The nanobody studied here covers a patch of the bacterial protein GrdX made of a strand, the loop that follows it, and nearby helices. The patch offers nonpolar side chains and exposed backbone, along with an acidic aspartate and a basic arginine.

GrdX sequence: MEFTIVTNNSEVSKKYGDTYNVHYEQCSYEGILTVARDYVHKGYGLLTHPLSGSVKPNETPFKTIIVVKNNVDHSMDSLKIIESSIETASKFKYSKKTTDEEILDDFRCIDLSLVENVINRLA

Starting nanobody: QVQLQESGGGLVQAGGSLKLSCTASGLKRRLLTQGWFRQIARKKREFVASINVVDGYTNYLDSVKGRFIISRDDAKNTLYLQMNSLKPEDTAVYYCAATRRFVLSEDDESYEYWGQGTQVTVSS

The two are predicted to dock like this:
């Protein structure tokens, strides 16, 4: 299965960029959701839920989403899921997010750890 | 061909617990969503719970949230439904279902593969 890792987390790009297809984009949480939506519009399916990981969109700026290009039939379900996720995230768009770099590093590590678990299941 | 086999149904008193299991065999391609449905006699099958096989994201029928827990054992390729605080309204035939697509739809038409079902009866 050939998949693409869509992320705004530089630690994910650093760890997996030489091994897998990684689309890294320096953007907001909401921004990376729209990048993932662009993939879905191109016929990619979601492998992971855009809001997965138990962390509310208003608490972390980092998100990684995994997509796959293998079946056009995925795109309708994935479109519904990504659009619902963007709507949910927009409800917290103006919530205060930390600028503390140590806390930001913790959020990057949490996101990376979630991605590692997903990659291990895919292997 | 993919085959799903449920087990763990039975008779239980209200307030009790049961754990359903579902094993999958004959897989040539990865399943992305697995779930449980239930059917009360002469009614349409009702969504109960689903899990994304890759990231573990779960979805539940509102009336079972907090009482039922869907889970997987990847090593055994087994899907579970832990049913706690059972009520007479939970009496139904429970079906394991799966699809190769990631879906959150509660419609049974979204699922490609089905088990034979296992009866759960909750007495007052």
């Amino acid at each position: 299965m050939e998949f693409t890792i869509v992320t705004n987390n530089s630690e994910v790009s650093k760890k997996y960029g030489d091994t897998y297809n990684v689309h890294y984009e320096q953007c907001s949480y909401e921004g990376i959701l729209t990048v993932a939506r662009d993939y879905v519009h191109k016929g990619y399916g979601l492998l992971t839920h855009p809001l997965s990981g138990s962390v509310k969109p208003n608490e972390t700026p980092f998100k990684t989403i995994i997509v796959v290009k293998n079946n056009v039939d995925h795109s309708m379900d994935s479109l519904k899921i990504i659009e619902s996720s963007i709507e949910t995230a927009s409800k917290f768009k103006y919530s205060k997010k930390t600028t503390d770099e140590e806390i930001l590093d913790d959020f990057r590590c949490i996101d990376l750890s979630l991605v590692e678990n997903v990659i291990n299941r895919l292997a | 061909q993919v085959q799903l086999q449920e087990s763990g149904g039975g008779l239980v008193q209200a307030g009790g617990s049961l754990k359903l299991s579902c094993t999958a065999s004959g897989l040539k391609r990865r399943l992305l969503t697995q779930g449980w449905f239930r059917q009360i006699a002469r009614k349409k099958r009702e969504f109960v719970a689903s899990i994304n096989v890759v990231d573990g994201y779960t979805n539940y029928l509102d009336s079972v949230k907090g009482r039922f827990i869907i889970s997987r054992d990847d090593a055994k390729n087994t899907l579970y439904l832990q049913m706690n605080s059972l009520k007479p309204e939970d009496t139904a035939v429970y079906y394991c279902a799966a699809t190769r697509r990631f879906v959150l739809s509660e419609d049974d038409e979204s699922y490609e593969y089905w088990g034979q079902g296992t009866q759960v009866t909750v007495s007052s």

All structures and binding outcomes below are computed predictions, with no measurements behind them. Residues are numbered sequentially along each chain, not by an antibody scheme.

At the start, the binder's CDR2 lies along target L47, T48, H49 and S52 and reaches target R121 and L122. CDR3 covers target L46, H74, D77 and I81 and shares the loop with CDR2. CDR1 adds further contacts, and binder framework residue D74 forms a salt bridge with target R121. Each variant is made from, and compared with, the current lead, which is initially the starting nanobody. Edits always refer to the binder.

## Variant 1: positions 32 and 57

L32->T replaces a CDR1 leucine resting on target L47, and Y57->K replaces a CDR2 ring lying against target H49 and S52. With these edits, the binder is expected to bind much less tightly.

No reliable pose emerges, so new contacts cannot be assigned. Both edits trade packing surface for polarity, and either could be responsible.

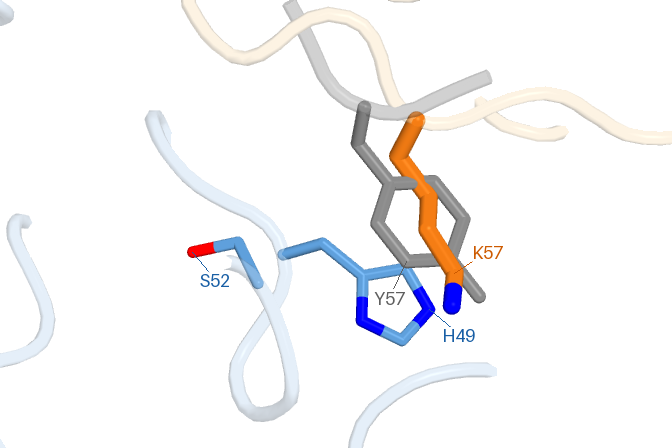
Y57->K beside target H49 and S52, with the old side chain gray, the new one orange and target residues blue. These views use one predicted model apiece and draw its polar contacts as dashes; the text counts only contacts that most of the models share.

## Variant 2: positions 52 and 101

N52->F removes an amide that hydrogen-bonds to the backbone of target L47. R101->Y, in CDR3, replaces an arginine that touches target D73 and H74 and pairs with target D77. The predicted call is sharply reduced binding.

The binder cannot be placed with confidence. Phenylalanine cannot keep the hydrogen bond and tyrosine cannot keep the salt bridge, so both are suspects.

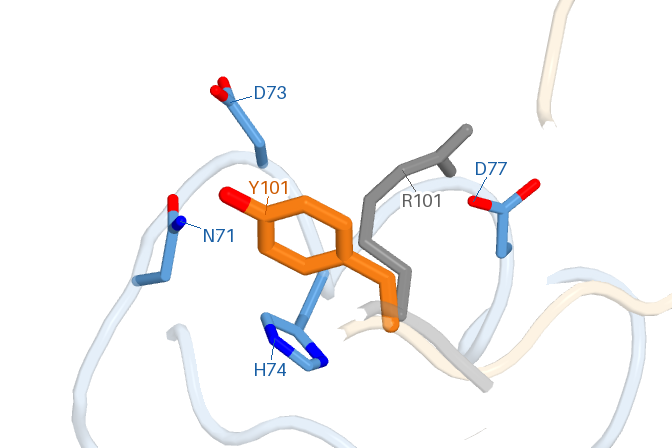
R101->Y, overlaid on the earlier pose, near target N71, D73, H74 and D77.

## Variant 3: positions 54, 57 and 101

V54->L enlarges a CDR2 residue that touches target L122 and hydrogen-bonds through its backbone to target R121. Y57->F removes the hydroxyl from the ring on target H49 and S52, and R101->Y again replaces the partner of target D77. The prediction: a better binder. This becomes the current lead, with all three edits carried forward.

L54 keeps the backbone bond and packs against target L47 and R121 as well as L122. F57 retains the old ring's contacts, while Y101 lies against target V72 and H74. Fuller nonpolar packing by leucine may explain the gain, though no edit is isolated. Since R101->Y is tolerated here, N52->F looks the likelier cause of the loss in variant 2.

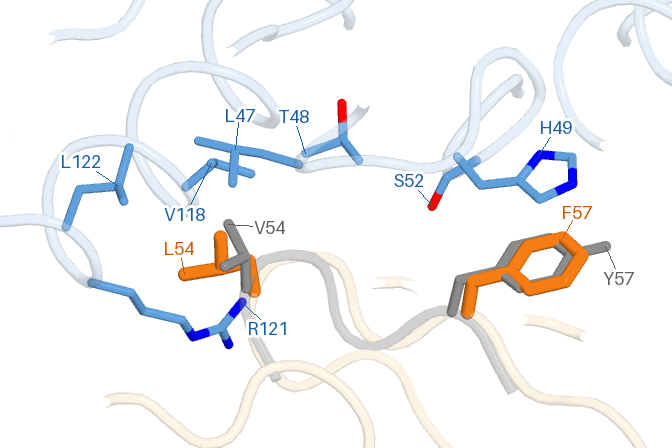
V54->L and Y57->F with target L47, H49, S52, R121 and L122.

## Variant 4: positions 53, 57 and 101

V53->P alters a residue that only grazes target R121, F57->Y restores the hydroxyl near target H49 and S52, and Y101->A removes the ring on target V72 and H74. This variant's modelled affinity appears far lower than that of the current lead.

P53 still grazes target R121 and Y57 adds target L51, but A101 hardly reaches target H74. Binder L32 also loses target L47, and binder F102 loses target T48. The missing ring, or a CDR2 backbone constrained by proline, may loosen the wider fit.

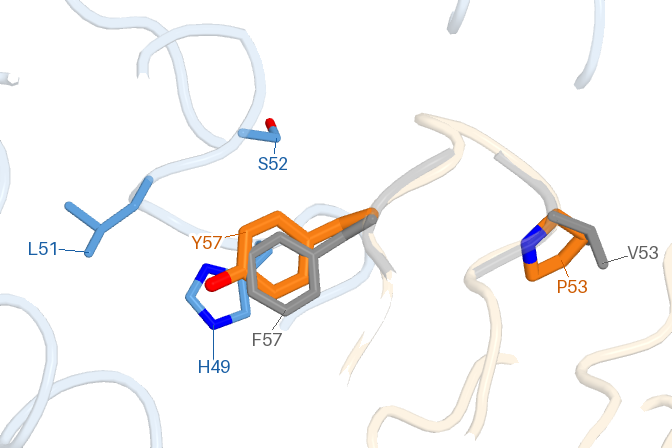
F57->Y and V53->P, with target H49, L51 and S52.

## Variant 5: positions 52 and 102

N52->F again removes the bond to the backbone of target L47. F102->L shrinks a CDR3 ring nestled among target L46, T48, H49 and I81. Per the model, the pair probably lowers affinity greatly.

No dependable pose results. Both variants containing F52 fare badly, although the smaller side chain at 102 may contribute here.

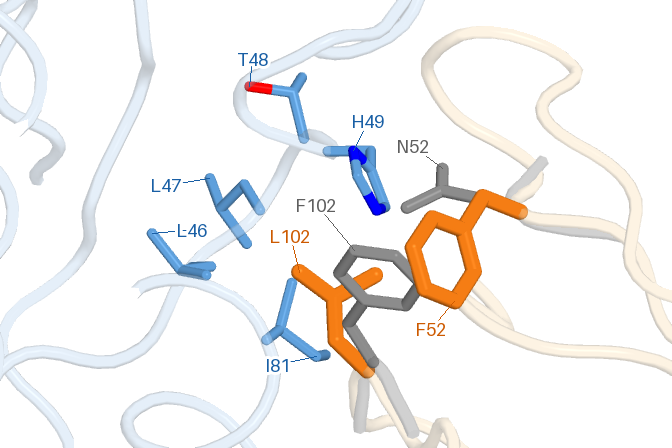
F102->L and N52->F, overlaid on the earlier pose, with target L46 to H49 and I81.

## Variant 6: positions 102 and 104

F102->Y adds a hydroxyl to the ring among target L46, T48, H49 and I81, while L104->R replaces a leucine on target I81. The calculation suggests much poorer binding.

The binder's placement is uncertain. Burying a hydroxyl or a charge costs interactions with water, which the nonpolar surface around target I81 probably cannot repay.

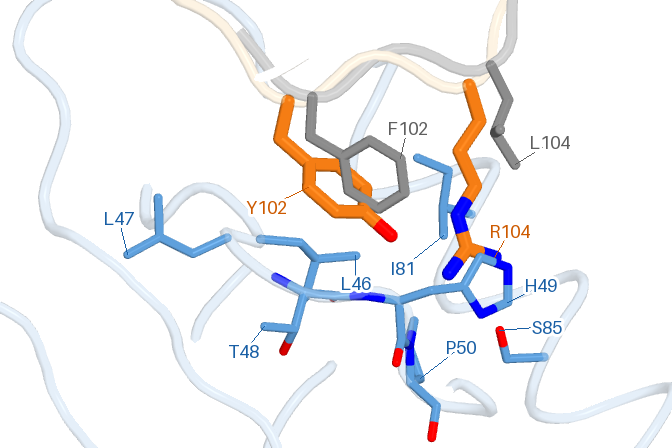
F102->Y and L104->R, overlaid on the earlier pose, near target L46, H49, I81 and S85.

## Variant 7: positions 30, 102 and 104

R30->S shortens a CDR1 residue that brushes target M1, R121 and L122. F102->L and L104->F swap the side chains that share target I81, taking the ring from its seat by target L46, T48 and H49. With these edits, the binder is expected to bind far less tightly.

The pose shifts. S30 has no stable contact, L102 keeps only target L46, and F104 meets target H49 and I81. Binder L32 leaves target L47, and binder L54 loses its hold on target R121. A ring at 104 apparently does not substitute for one at 102 in this combination.

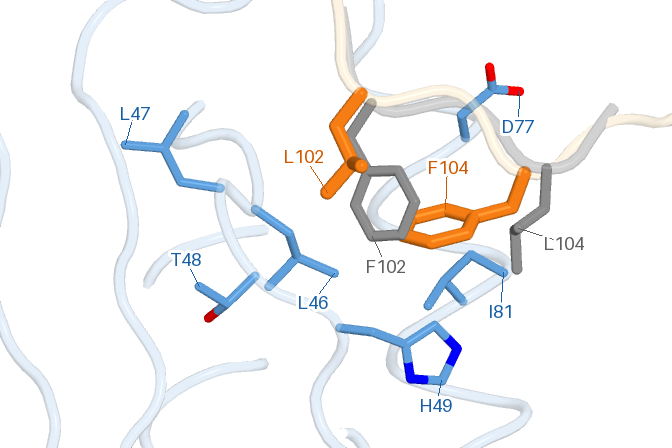
F102->L and L104->F with target L46 to H49, D77 and I81.

## Variant 8: positions 54, 101 and 104

L54->F adds bulk against target L47, R121 and L122. Y101->F drops a hydroxyl near target V72 and H74, and L104->Q makes a partner of target I81 polar. The predicted call is a steep reduction in binding.

There is no trustworthy pose to inspect. Crowding at 54 and lost nonpolar contact at 104 are both plausible causes.

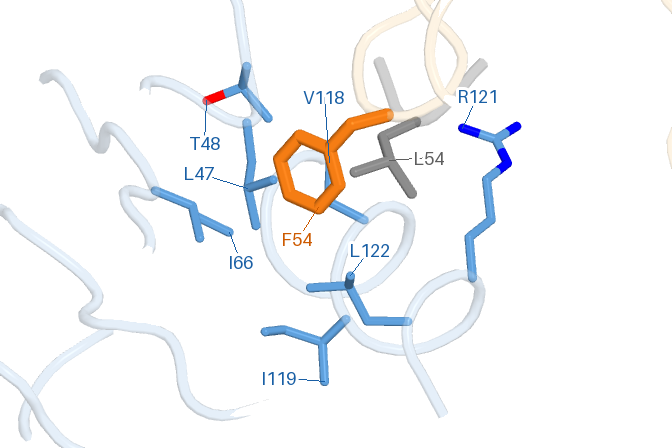
L54->F, overlaid on the earlier pose, among target L47, V118, R121 and L122.

## Variant 9: positions 30, 53 and 55

R30->W and V53->D change residues that only skim the target around R121. D55->Y replaces a CDR2 aspartate that sits against target T48 and hydrogen-bonds to target S52 and the backbone of target H49. The prediction: a much worse binder.

The complex has no well-defined arrangement. A long tyrosine is unlikely to reproduce the bonds of a compact carboxylate, though the other edits may also hurt.

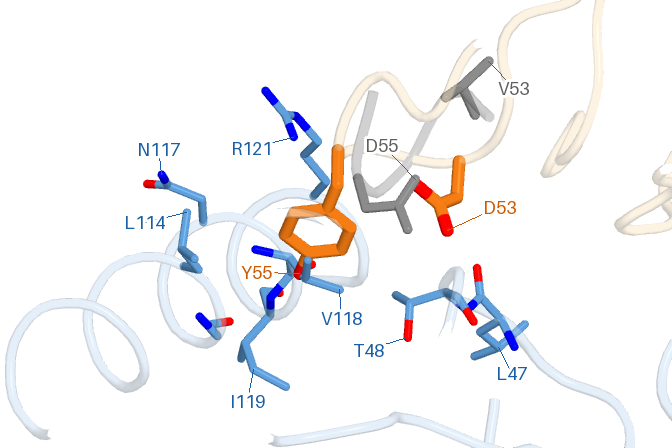
D55->Y and V53->D, overlaid on the earlier pose, near target L47, T48, V118 and R121.

## Variant 10: positions 30, 57 and 101

R30->Y replaces the light contact with target M1, R121 and L122. F57->Y modifies the ring on target H49 and S52, and Y101->W enlarges the one on target V72 and H74. Computed affinity seems about the same as that of the current lead, which stays in place.

Y30 just reaches target R121, Y57 keeps the same partners, and W101 lies against target N71 and H74, hydrogen-bonding to the latter. These positions seem to accept some aromatic variation, and an added hydrogen bond need not bring a net gain.

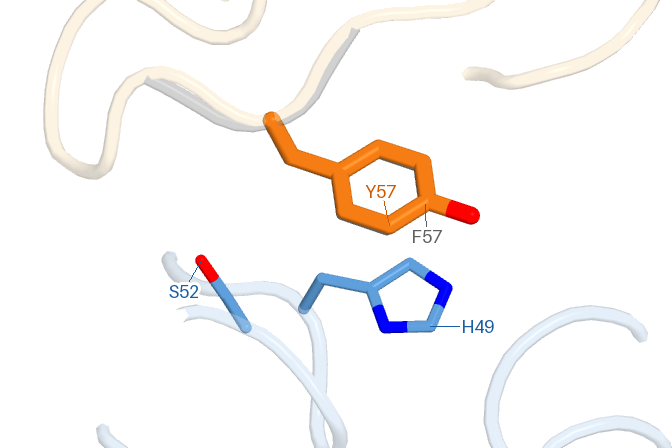
F57->Y against target H49 and S52.

## Variant 11: positions 101 and 104

Y101->L removes the ring beside target V72 and H74, and L104->F enlarges the leucine on target I81. Per the model, these edits probably cut affinity severely.

No convincing pose is found. Both new side chains are hydrophobic, which suggests that shape also matters at one or both sites.

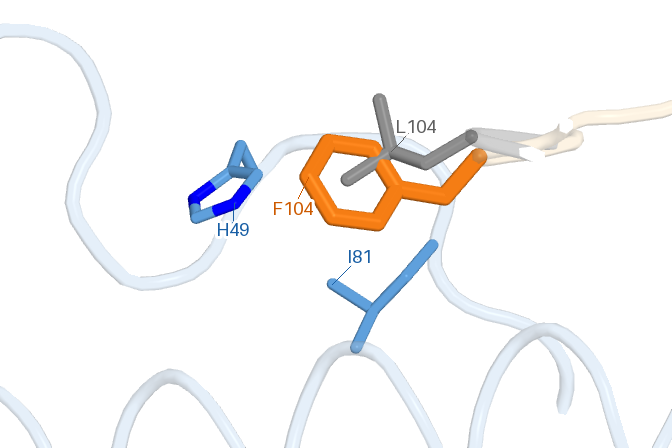
L104->F, overlaid on the earlier pose, with target H49 and I81.

## Variant 12: positions 55 and 57

D55->S shortens the side chain bonded to target H49 and S52, and F57->P replaces the ring covering those same residues. The calculation points to far poorer binding.

The modelled geometry is too uncertain to give contacts. Serine may fall short of the aspartate's partners, while proline removes the aromatic face and could distort CDR2.

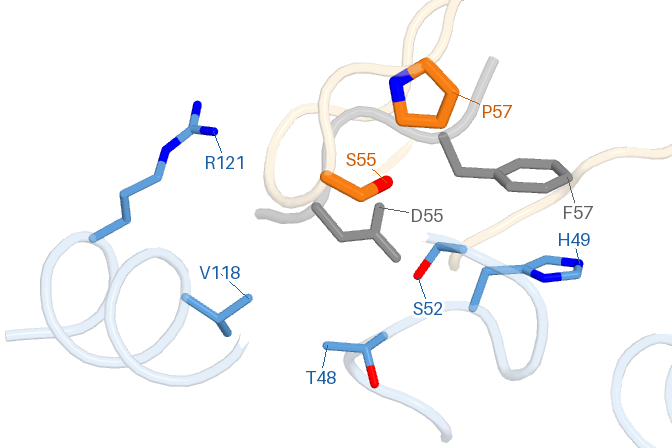
D55->S and F57->P near target T48, H49 and S52.

## Variant 13: positions 30 and 57

R30->G deletes a side chain that skims target M1, R121 and L122, and F57->S strips the ring from target H49 and S52. With this pair, the binder is expected to bind much more weakly.

No clear pose is obtained. Because R30 contributes little contact, the lost ring is the likelier cause, although glycine could also make CDR1 more flexible.

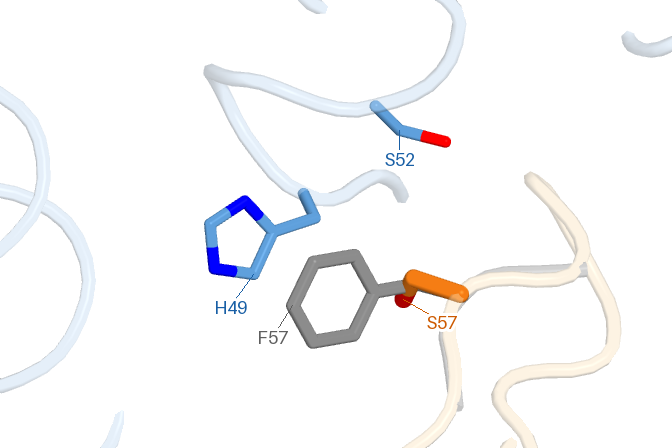
F57->S, overlaid on the earlier pose, beside target H49 and S52.

## Variant 14: positions 55, 102 and 104

D55->W replaces the aspartate bonded to target H49 and S52. F102->V cuts back the side chain among target L46, T48, H49 and I81, and L104->M changes its neighbor on target I81. The predicted call is greatly weakened binding.

Without a credible pose, the explanation rests on chemistry: tryptophan may overfill a tight polar site, while valine may leave a gap.

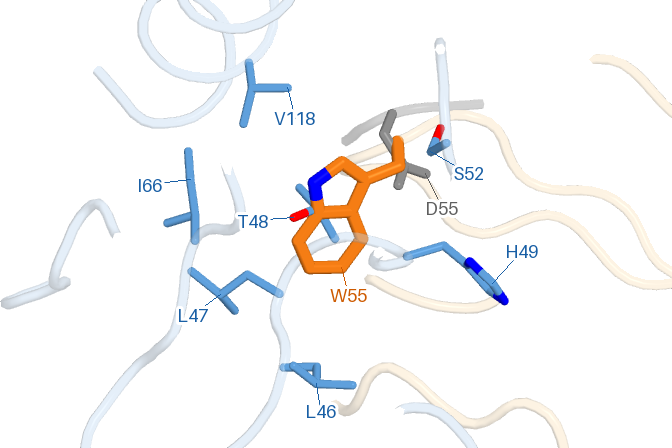
D55->W, overlaid on the earlier pose, with target L46 to H49, S52 and V118.

## Variant 15: positions 55, 57 and 101

D55->Y and F57->N change the residues gripping target H49 and S52, and Y101->H puts a smaller ring by target V72 and H74. The prediction: a far worse binder.

Its position on the target is unresolved. The result fits the idea that this target loop favors a small hydrogen-bond acceptor at binder 55 and a ring at 57, an arrangement these edits reverse.

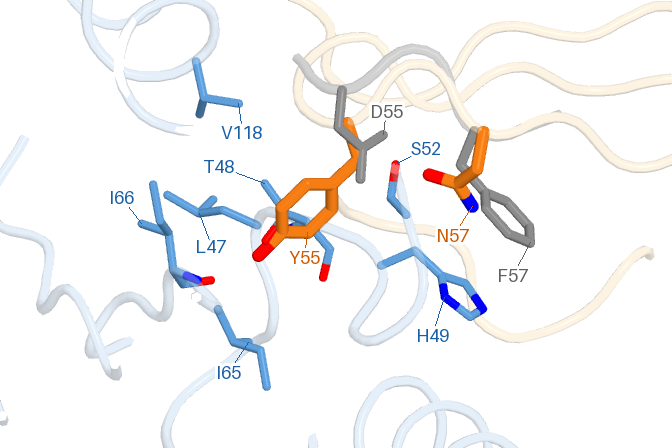
D55->Y and F57->N, overlaid on the earlier pose, near target L47, T48, H49 and S52.

## Variant 16: positions 103 and 110

In CDR3, V103->T replaces a valine resting on target D77, and S110->R lengthens a residue with no lasting target contact. This variant's modelled affinity appears higher than that of the current lead. It takes over as lead, and both edits are carried forward.

T103 stays against target D77 and now hydrogen-bonds to it, while R110 forms a salt bridge with the same aspartate. Threonine keeps valine's branched shape but offers a hydroxyl, and arginine supplies a positive partner like the one given up with R101->Y. Better pairing of this carboxylate probably explains the gain, though the two contributions cannot be separated.

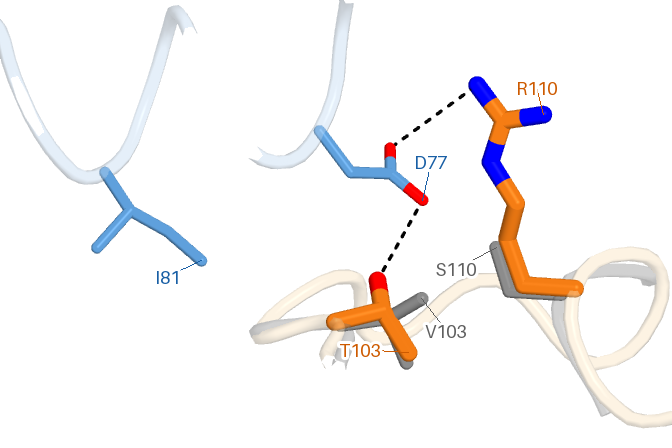
V103->T and S110->R with target D77 and I81.

## Variant 17: positions 52, 101 and 104

N52->W replaces the amide bonded to the backbone of target L47, Y101->Q removes the ring on target H74, and L104->M alters the contact with target I81. Per the model, the combination probably lowers affinity by a wide margin.

W52 presses against target T48, H49 and I81, M104 keeps target I81, and Q101 finds no consistent partner. Binder F102 gains target L47 but loses target T48 and H49, and binder L32 loses target L47. Tryptophan seems to intrude on the site of F102 while sacrificing the backbone bond. A residue can gain contacts at its neighbors' expense.

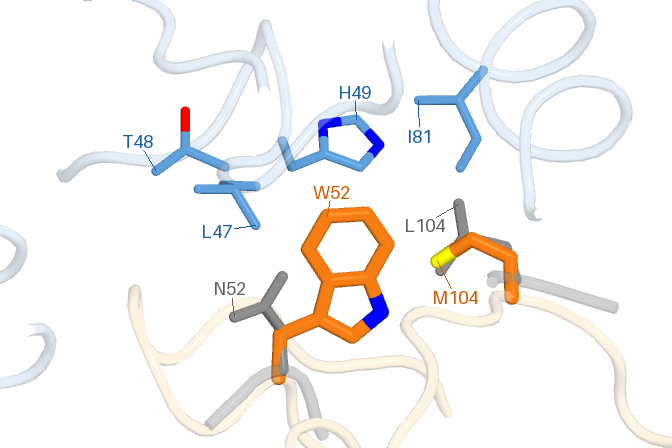
N52->W and L104->M with target L47, T48, H49 and I81.

## Variant 18: positions 102 and 109

F102->L replaces the ring among target L46, T48, H49 and I81, and E109->S changes a CDR3 residue with no persistent target contact. The calculation suggests poorer binding, so the current lead stands.

L102 retains target L46 and I81 but loses target T48 and H49, and S109 remains unengaged. The likeliest reason is that leucine cannot span the site as phenylalanine does, although an indirect effect of E109->S is possible.

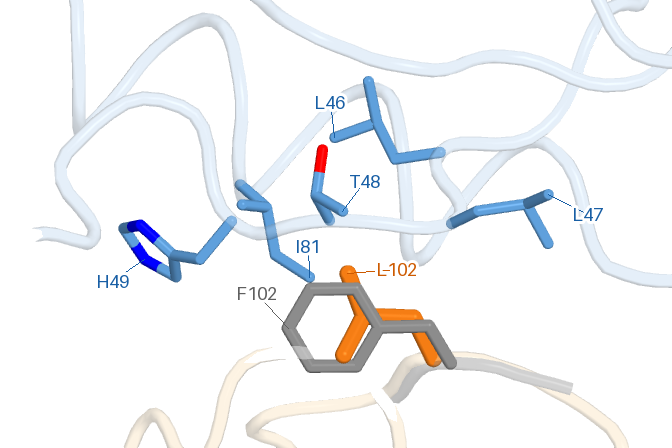
F102->L among target L46 to H49 and I81.

## What GrdX asks of a binder

The best design is variant 16, which carries V54->L, Y57->F, R101->Y, V103->T and S110->R. It is predicted to bind far better than the starting nanobody, and its interface is modelled with confidence.

Final sequence: QVQLQESGGGLVQAGGSLKLSCTASGLKRRLLTQGWFRQIARKKREFVASINVLDGFTNYLDSVKGRFIISRDDAKNTLYLQMNSLKPEDTAVYYCAATRYFTLSEDDERYEYWGQGTQVTVSS

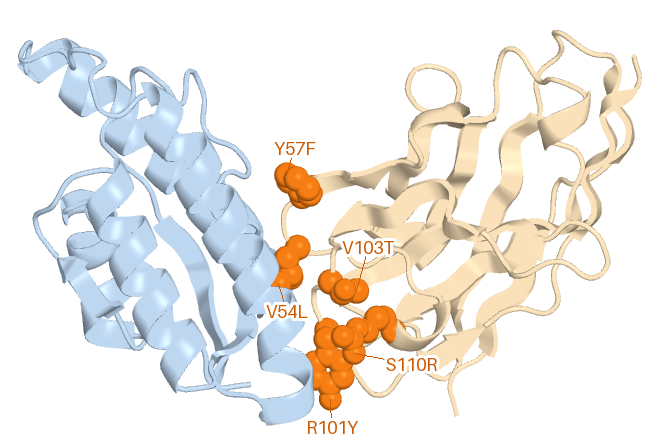
The final complex, with the target pale blue, the binder pale orange and the side chains that differ from the start as orange spheres.

Along the target loop from L47 to S52, the predictions favor small polar side chains flanked by larger nonpolar ones. Binder N52 and D55 hydrogen-bond to the target backbone, while phenylalanine or tyrosine at 57 covers target H49 and S52. Binder F102 spans from target L46 and the loop to target I81. Leucines at 32, 54 and 104 complete the packing against target L47, L122 and I81.

Around this core, the predictions favor a tyrosine or tryptophan at 101 against target H74, and partners for the target's charges: binder T103 and R110 for target D77, and binder D74 for target R121.

They disfavor bulky rings at 52 or 55, loss of the ring at 57, smaller side chains at 102, and polar or aromatic replacements at 104. Because every variant combines edits, these preferences are inferences, firmest where the same pattern recurs in different combinations.